# Editing a minibinder against an N-acetyltransferase domain-containing protein

The target was an N-acetyltransferase domain-containing protein.

Target sequence: MLLEKPTPILLESRAVVLETDRLVLRQPTLADVKAIAHVVGDKRVAVNLRRVPHPYSLDDAISFVNTVAGTVDTVFLVERERTAIGLVGVSWEDENAPELGYCFGVDHWGKGFATEAARAVIDYAFEEFAIDELLAGARVLNPASRHVLEKCGFQWTGVELHRFLALGSSTPVDRFKLERAVWSSIKNWHNSTRR

Starting binder sequence: FREFLIALRPASAGAVRNLTEEDKEAIRQINRELRAVLERFGMTYRELLRYPPPREAVRPLRRLERRLERILRAAARR

Folding the sequences together gives this model.
């Protein structure tokens, strides 16, 4: 009998650490809840995240960490020089393809960190998961997030209305998809140019 | 078919032990075929989690379910 909540398999996914040129991506723990609340608690961050309330409490961060631990969602805390600067991960959102999401503290915007972290997680997901595609979205009013997705090879698929907790209303969201075949082509081209 | 979908998610998310690369490709194929079945019969993944499918969708969905079960049983024996 399969249960909706924890399966024996979830324990394996929590041991993963990813490293990039500047970043370490690791699993968030309860020791990180203050840092998480600092990152997502800024209204400029919160308004671009569908499921993040504002104000964002320490209890919201505790609930987030516990929820991630109890699901197959794969979420990384992003560290630069041992400082937590953001979150990046994939979640299943009641779909049969996972969705990429990320957010970074406002002091860390404009430095290429989101693209760098997203690429690492995209590679990990396609290498380790049995998936053909990743989904993503960015508020129409958040062109910086759209630019990150486009740099990672995501292709626009349309616009939907989604409710955002911090706004208390629905807002247009650009929808994106990255197919495995496209991801493979980007990776093969990159490998070719490095020679 | 709720139990099928519940089992498919951890298999797709790399959370099932002892899946081979062949098993992962087979799971990707199951997901592609599931998407095609949902589109063909005008259903969403969320609807299938909550409600029984139209009668015409039962046989295709049961075939996918049996394929996943074989993969998971084989992985559990390893």

None of these binders was made or assayed, so all structures and binding effects are computed predictions.

## Design 1: A7Q

The binder was modified by A7Q in helix 1, and its predicted affinity fell sharply. The alanine had rested against target L2, whereas the glutamine version could not be placed on the target with confidence. A longer polar side chain may have been hard to accommodate, but without a reliable structure that is a guess. The starting design was kept.

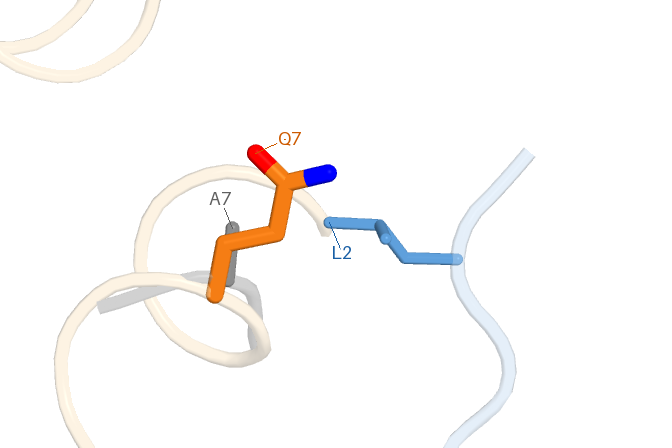
A7Q overlaid on the earlier pose near target L2, with the old side chain in gray, the new one in orange and the target residue in blue. In every panel, a dashed line is a polar contact in that particular model; the discussion ignores those that don't recur across predictions.

## Design 2: P10R

P10R, also in helix 1, greatly improved predicted binding. The proline had only grazed target I9 and V72, and the arginine did little more, adding a light touch on target L11. Binder V16 even lost its contact with target I9.

These contacts did not explain so large a gain. Proline lacks the backbone NH used in helical hydrogen bonds, so replacing it may have steadied the stretch that presented binder R9, S12 and A13 to the target. This became the best design so far, and P10R was carried forward.

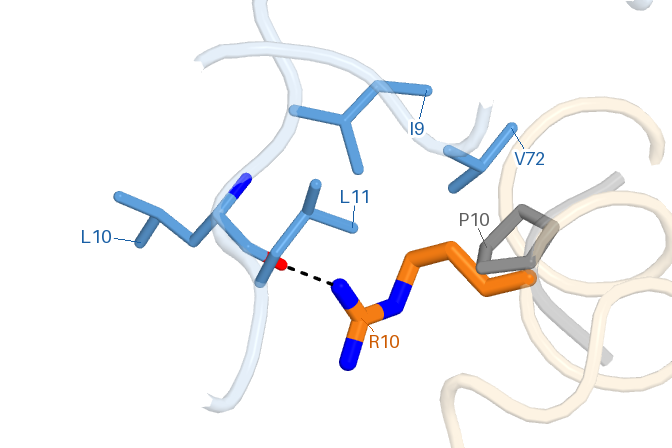
P10R beside target I9, L10, L11 and V72.

## Design 3: R46E

Relative to the best design so far, R46E in helix 3 was predicted to be neutral for binding. The arginine had lain against target D94 and formed a salt bridge with it, while the glutamate put a negative charge near that same aspartate. Trading attraction for repulsion at no evident cost suggested that the bridge contributed little, as often happens when water screens a charge pair. The edit was not kept.

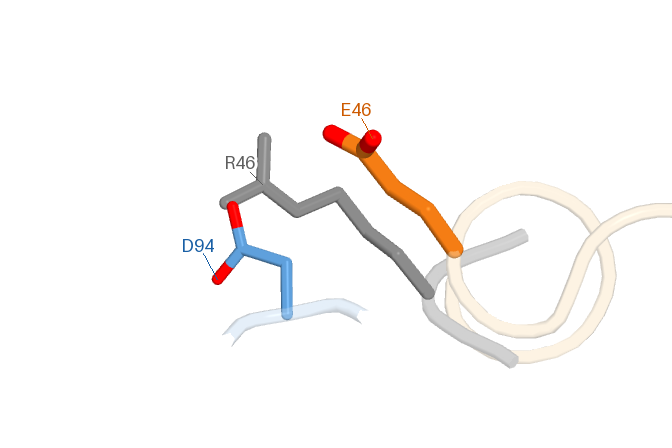
R46E next to target D94.

## Design 4: R35H

With R35H in helix 2, the binder's modelled affinity held steady. The arginine's salt bridge to target E133 disappeared, and the shorter histidine found no lasting partner. Binder R46 also lost its bridge to target D94. Apparently neither pairing was carrying much of the interface. R35 stayed in place.

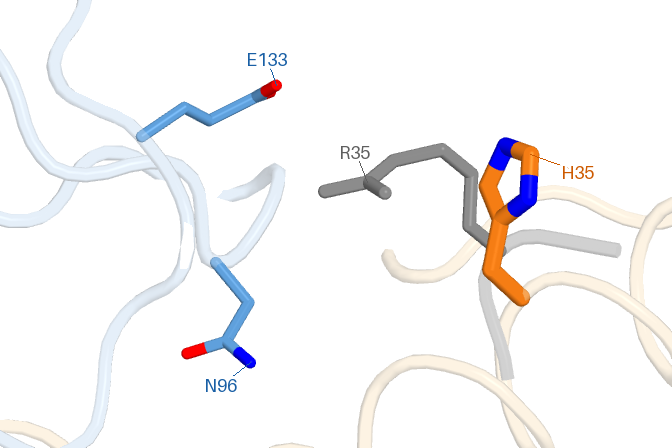
R35H with target N96 and E133.

## Design 5: Y45K

Y45K in helix 3 had no appreciable effect on predicted binding. The tyrosine had leaned on the target loop at D94, E95 and N96. The lysine still touched N96 and made hydrogen bonds with E95 involving backbone atoms. Next door, binder R46 stopped resting against target D94 and gained a salt bridge to E95. The new polar contacts may have roughly offset the lost packing, and the edit was left behind.

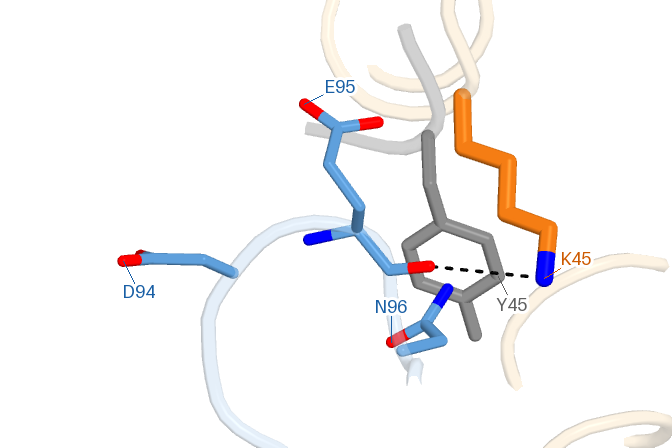
Y45K alongside target D94, E95 and N96.

## Design 6: A13H

A13H in helix 1 was predicted to be highly detrimental to binding compared with the best design so far. The alanine's methyl group had sat against target V72 and W92. Histidine kept those neighbors, reached target D73, and hydrogen-bonded to W92 and the backbone of V72.

The extra contacts were therefore a poor guide to the result. One reading is that alanine let the helix lie close to this hydrophobic patch, and that fitting in a bulky polar ring cost more than its hydrogen bonds returned. A13 was retained.

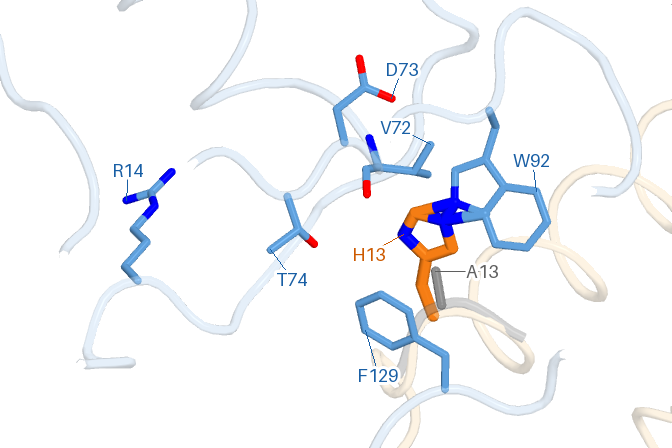
A13H among target V72, D73, T74, W92 and F129.

## Design 7: A13T and R28D

The binder received A13T in helix 1 and R28D in helix 2, and its expected affinity dropped steeply. No dependable bound arrangement emerged. Before the edits, A13 had touched target V72 and W92, while R28 had stretched along target A130, I131, D132 and R180, forming a salt bridge with D132.

Threonine's branched side chain could have crowded the first site, and aspartate could have repelled D132 at the second. Because the edits came together, the loss could not be assigned to either. Both were dropped.

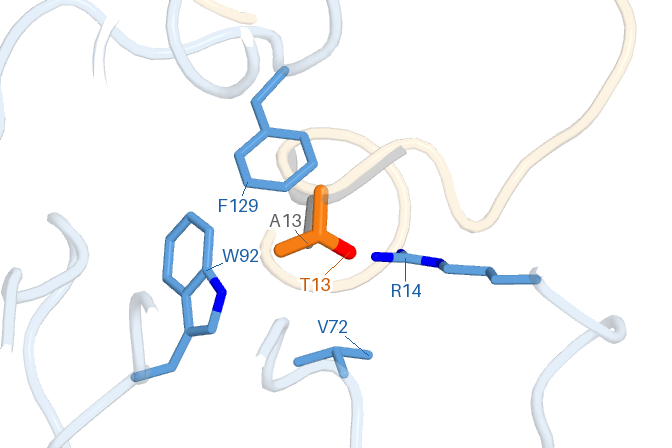
A13T superimposed on the earlier pose, with target R14, V72, W92 and F129.

## Design 8: A13R

A13R severely weakened predicted binding. Where alanine had tucked helix 1 against target V72 and W92, arginine left the binder's position uncertain. Together with A13H, this pointed to a site with little tolerance for large polar side chains, although it did not separate size from polarity. The alanine stayed.

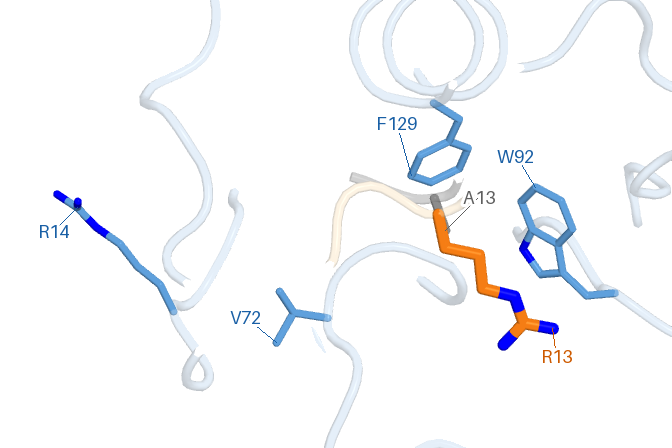
A13R near target R14, V72, W92 and F129.

## Design 9: R9A

Against the best design so far, R9A in helix 1 was computed to be very harmful to binding. R9 had lain across target V72 and W92, and the alanine version had no trustworthy placement. Arginine offers more than charge, since its long aliphatic stem and flat guanidinium group can both rest on nonpolar or aromatic surfaces. A methyl group probably could not reach the patch from here, even though it did so from binder position 13. R9 was kept.

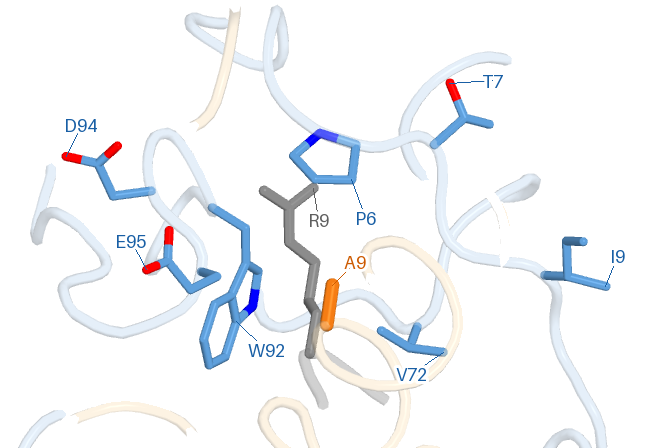
R9A with target residues including V72, W92, D94 and E95.

## Design 10: R28Q

When R28Q was introduced in helix 2, predicted affinity fell a long way. The arginine had followed the target loop from A130 to D132 and paired with the D132 carboxylate, despite sitting near the positive charge of target R180. With glutamine, the complex could not be modelled reliably. The shorter, neutral side chain could not form that salt bridge and probably covered less of the loop, either of which might have mattered. The edit was discarded.

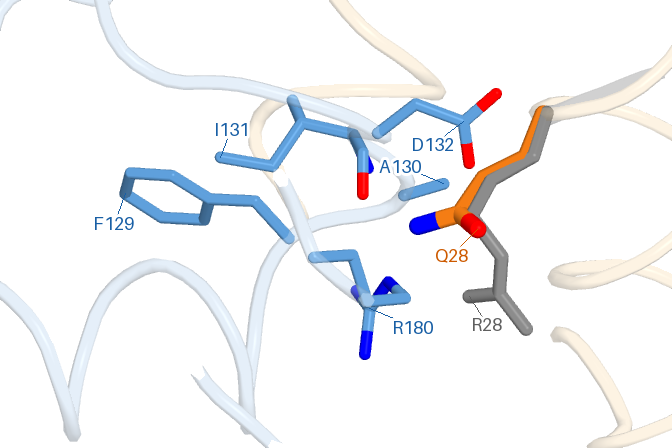
R28Q laid over the earlier pose beside target A130, I131, D132 and R180.

## Design 11: N31F and L49Y

N31F in helix 2, combined with L49Y in helix 3, greatly weakened modelled binding. N31 had only brushed target N96 and A130, and L49 had made glancing contact with target D94. The new phenylalanine settled against N96, while the tyrosine made no consistent contact with the target.

Such modest changes did not account for the drop. The aromatic rings might have disturbed the binder's own helix packing, but neither edit was tried alone. Neither was carried forward.

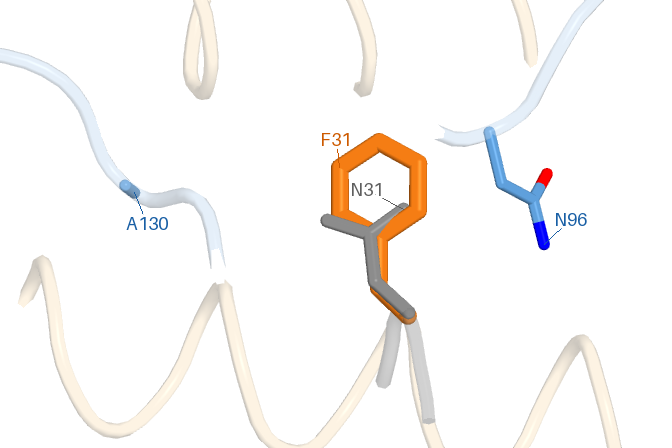
N31F near target N96 and A130.

## Design 12: A15K and R46N

A15K, in the loop after helix 1, and R46N, in helix 3, were together predicted to benefit binding relative to the best design so far. A15 had scarcely reached target L11 and V72. Lysine lay against both and hydrogen-bonded to target T74, a natural arrangement for a hydrocarbon stem with a polar tip.

N46 stayed against target D94 and replaced the salt bridge with a hydrogen bond, while binder Y45 lost contact with target N96. The gain could have come from either edit or both. The pair joined P10R in the new best design so far.

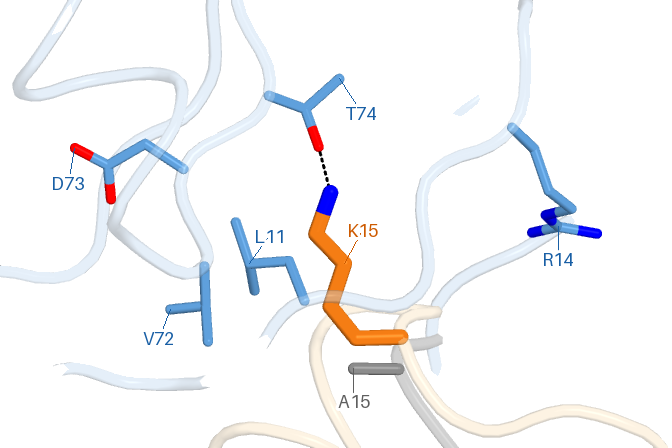
A15K with target L11, R14, V72, D73 and T74.

## Design 13: R9Y and K24I

The binder was altered by R9Y in helix 1 and K24I in helix 2, and its computed affinity plunged. It also adopted a different pose. The tyrosine still met target V72 and W92 and added F129, but lacked the arginine's hydrogen bond to the target E95 backbone. K24 had touched target A130 and hydrogen-bonded to the backbone of E127, whereas isoleucine ended up against target R14.

The lost hydrogen bonds may have helped orient the binder, though the roles of the two edits could not be separated. Both were set aside.

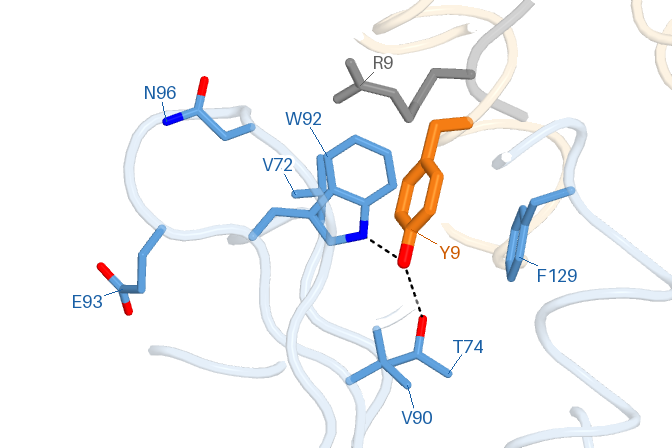
R9Y among target residues including V72, W92, E93 and F129.

## Design 14: R28L

R28L in helix 2 strongly reduced predicted binding. Leucine kept contact with target I131 and D132, but gave up A130, R180 and the D132 salt bridge. The binder shifted, so that its K24 lost hold of target E127 and A130 and its R35 parted from target E133.

With both glutamine and leucine faring poorly here, the likely lesson was that arginine's combination of reach and positive charge held helix 2 in position. R28 remained.

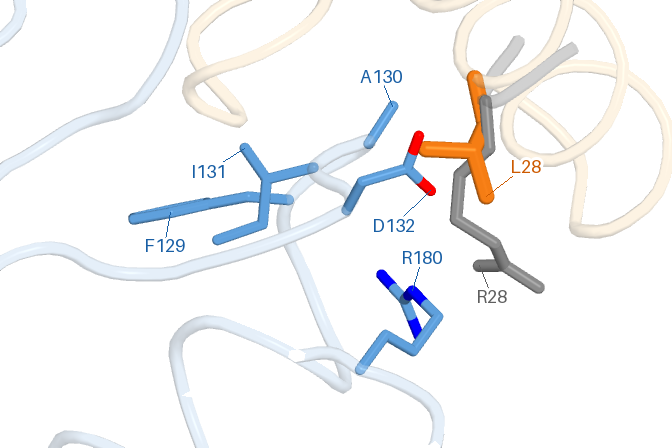
R28L beside target F129, A130, I131, D132 and R180.

## Design 15: R35Y

Compared with the best design so far, R35Y in helix 2 was predicted to be beneficial for binding. In place of the salt bridge to target E133, the tyrosine nestled against target D94, E95 and N96 and hydrogen-bonded to the backbones of D94 and E95. Elsewhere, binder R9 gained a hydrogen bond to the target E93 backbone, and binder T44 and the Y45 backbone gained hydrogen bonds to target D94.

R35H had removed the same bridge from an earlier design without a predicted benefit, so the gain probably came from what tyrosine added: a broad ring and a hydroxyl within reach of the loop. This became the best design so far.

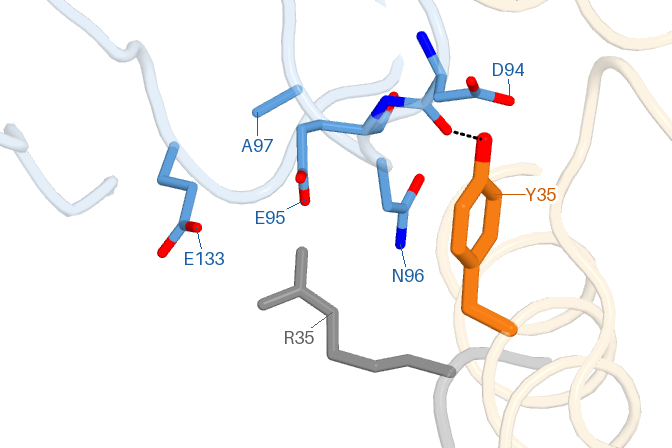
R35Y with target D94, E95, N96, A97 and E133.

## Design 16: A7S and R28E

After A7S in helix 1 and R28E in helix 2, the binder's predicted affinity was far lower, and its position on the target was unresolved. By this stage A7 had no persistent target contact, while R28 still lay along target A130 to D132 and paired with D132. Reversing that charge was the more plausible cause, given R28Q and R28L, but a contribution from A7S could not be excluded. Neither edit was kept.

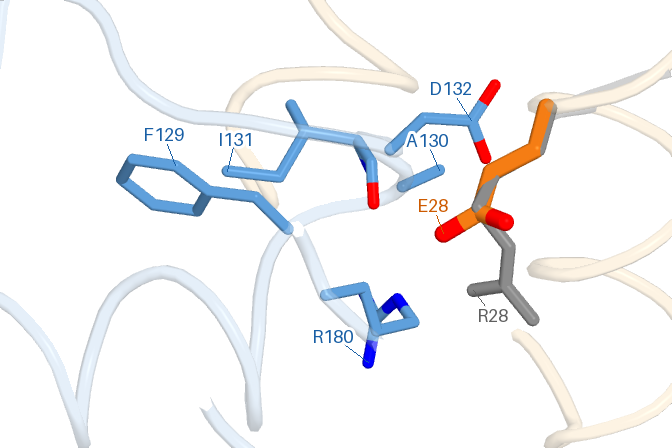
R28E overlaid on the earlier pose near target A130, I131, D132 and R180.

## Design 17: R9E

R9E in helix 1 drastically weakened expected binding. The arginine had rested on target V72 and W92 and donated a hydrogen bond to the E93 backbone. The glutamate version gave no convincing complex. Like alanine, it probably failed to reproduce the arginine's packing, and it would also have brought negative charge toward target E93, D94 and E95. The edit was dropped.

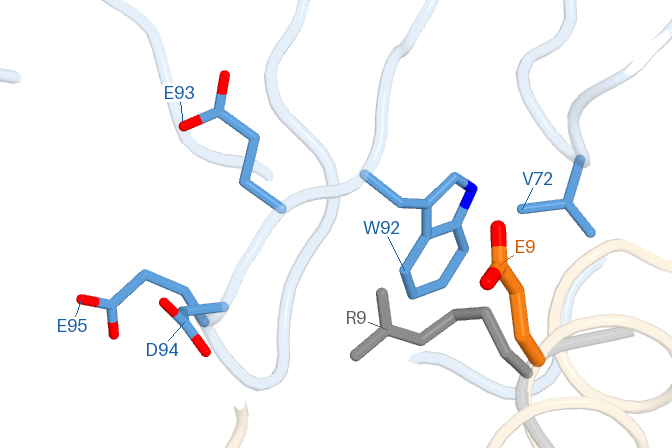
R9E superimposed on the earlier pose, with target V72, W92, E93, D94 and E95.

## The overall best: P10R, A15K, R35Y and R46N

Design 15 was the best overall, with far better predicted binding than the starting binder and a confidently modelled interface.

Final binder sequence: FREFLIALRRASAGKVRNLTEEDKEAIRQINRELYAVLERFGMTYNELLRYPPPREAVRPLRRLERRLERILRAAARR

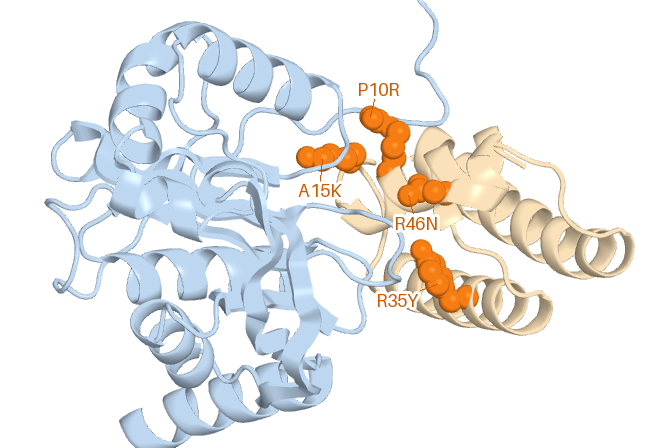
The whole final complex, with the target in pale blue, the binder in pale orange and the side chains changed from the start as orange spheres.

## What this target wants from a binder

At the target's V72 and W92 patch, the predictions favor a long arginine at binder position 9 and a small alanine at 13. Between them, binder S12 touched target W92 and made a backbone hydrogen bond with target A130, though it was never varied. Arginine is favored over proline at 10, possibly for the sake of the helix. Lysine at 15 extended the contacts to target T74, but its predicted benefit was seen only together with asparagine at 46.

Along the target loop from A130 to D132, the predictions favor arginine at binder position 28, flanked by K24, I27 and R32. At the target's D94 to N96 loop, they favor tyrosine at binder position 35, with T44, Y45 and N46 supplying further hydrogen bonds to target D94. Packing and hydrogen bonding appeared to count for more there than charge pairing, since the salt bridges from binder positions 35 and 46 were dispensable.

The predictions argue against large polar residues at binder position 13, alanine or glutamate at 9, glutamine at 7, and giving up the arginine at 28. They also disfavor the pairs N31F with L49Y and R9Y with K24I, without showing which member of each was responsible.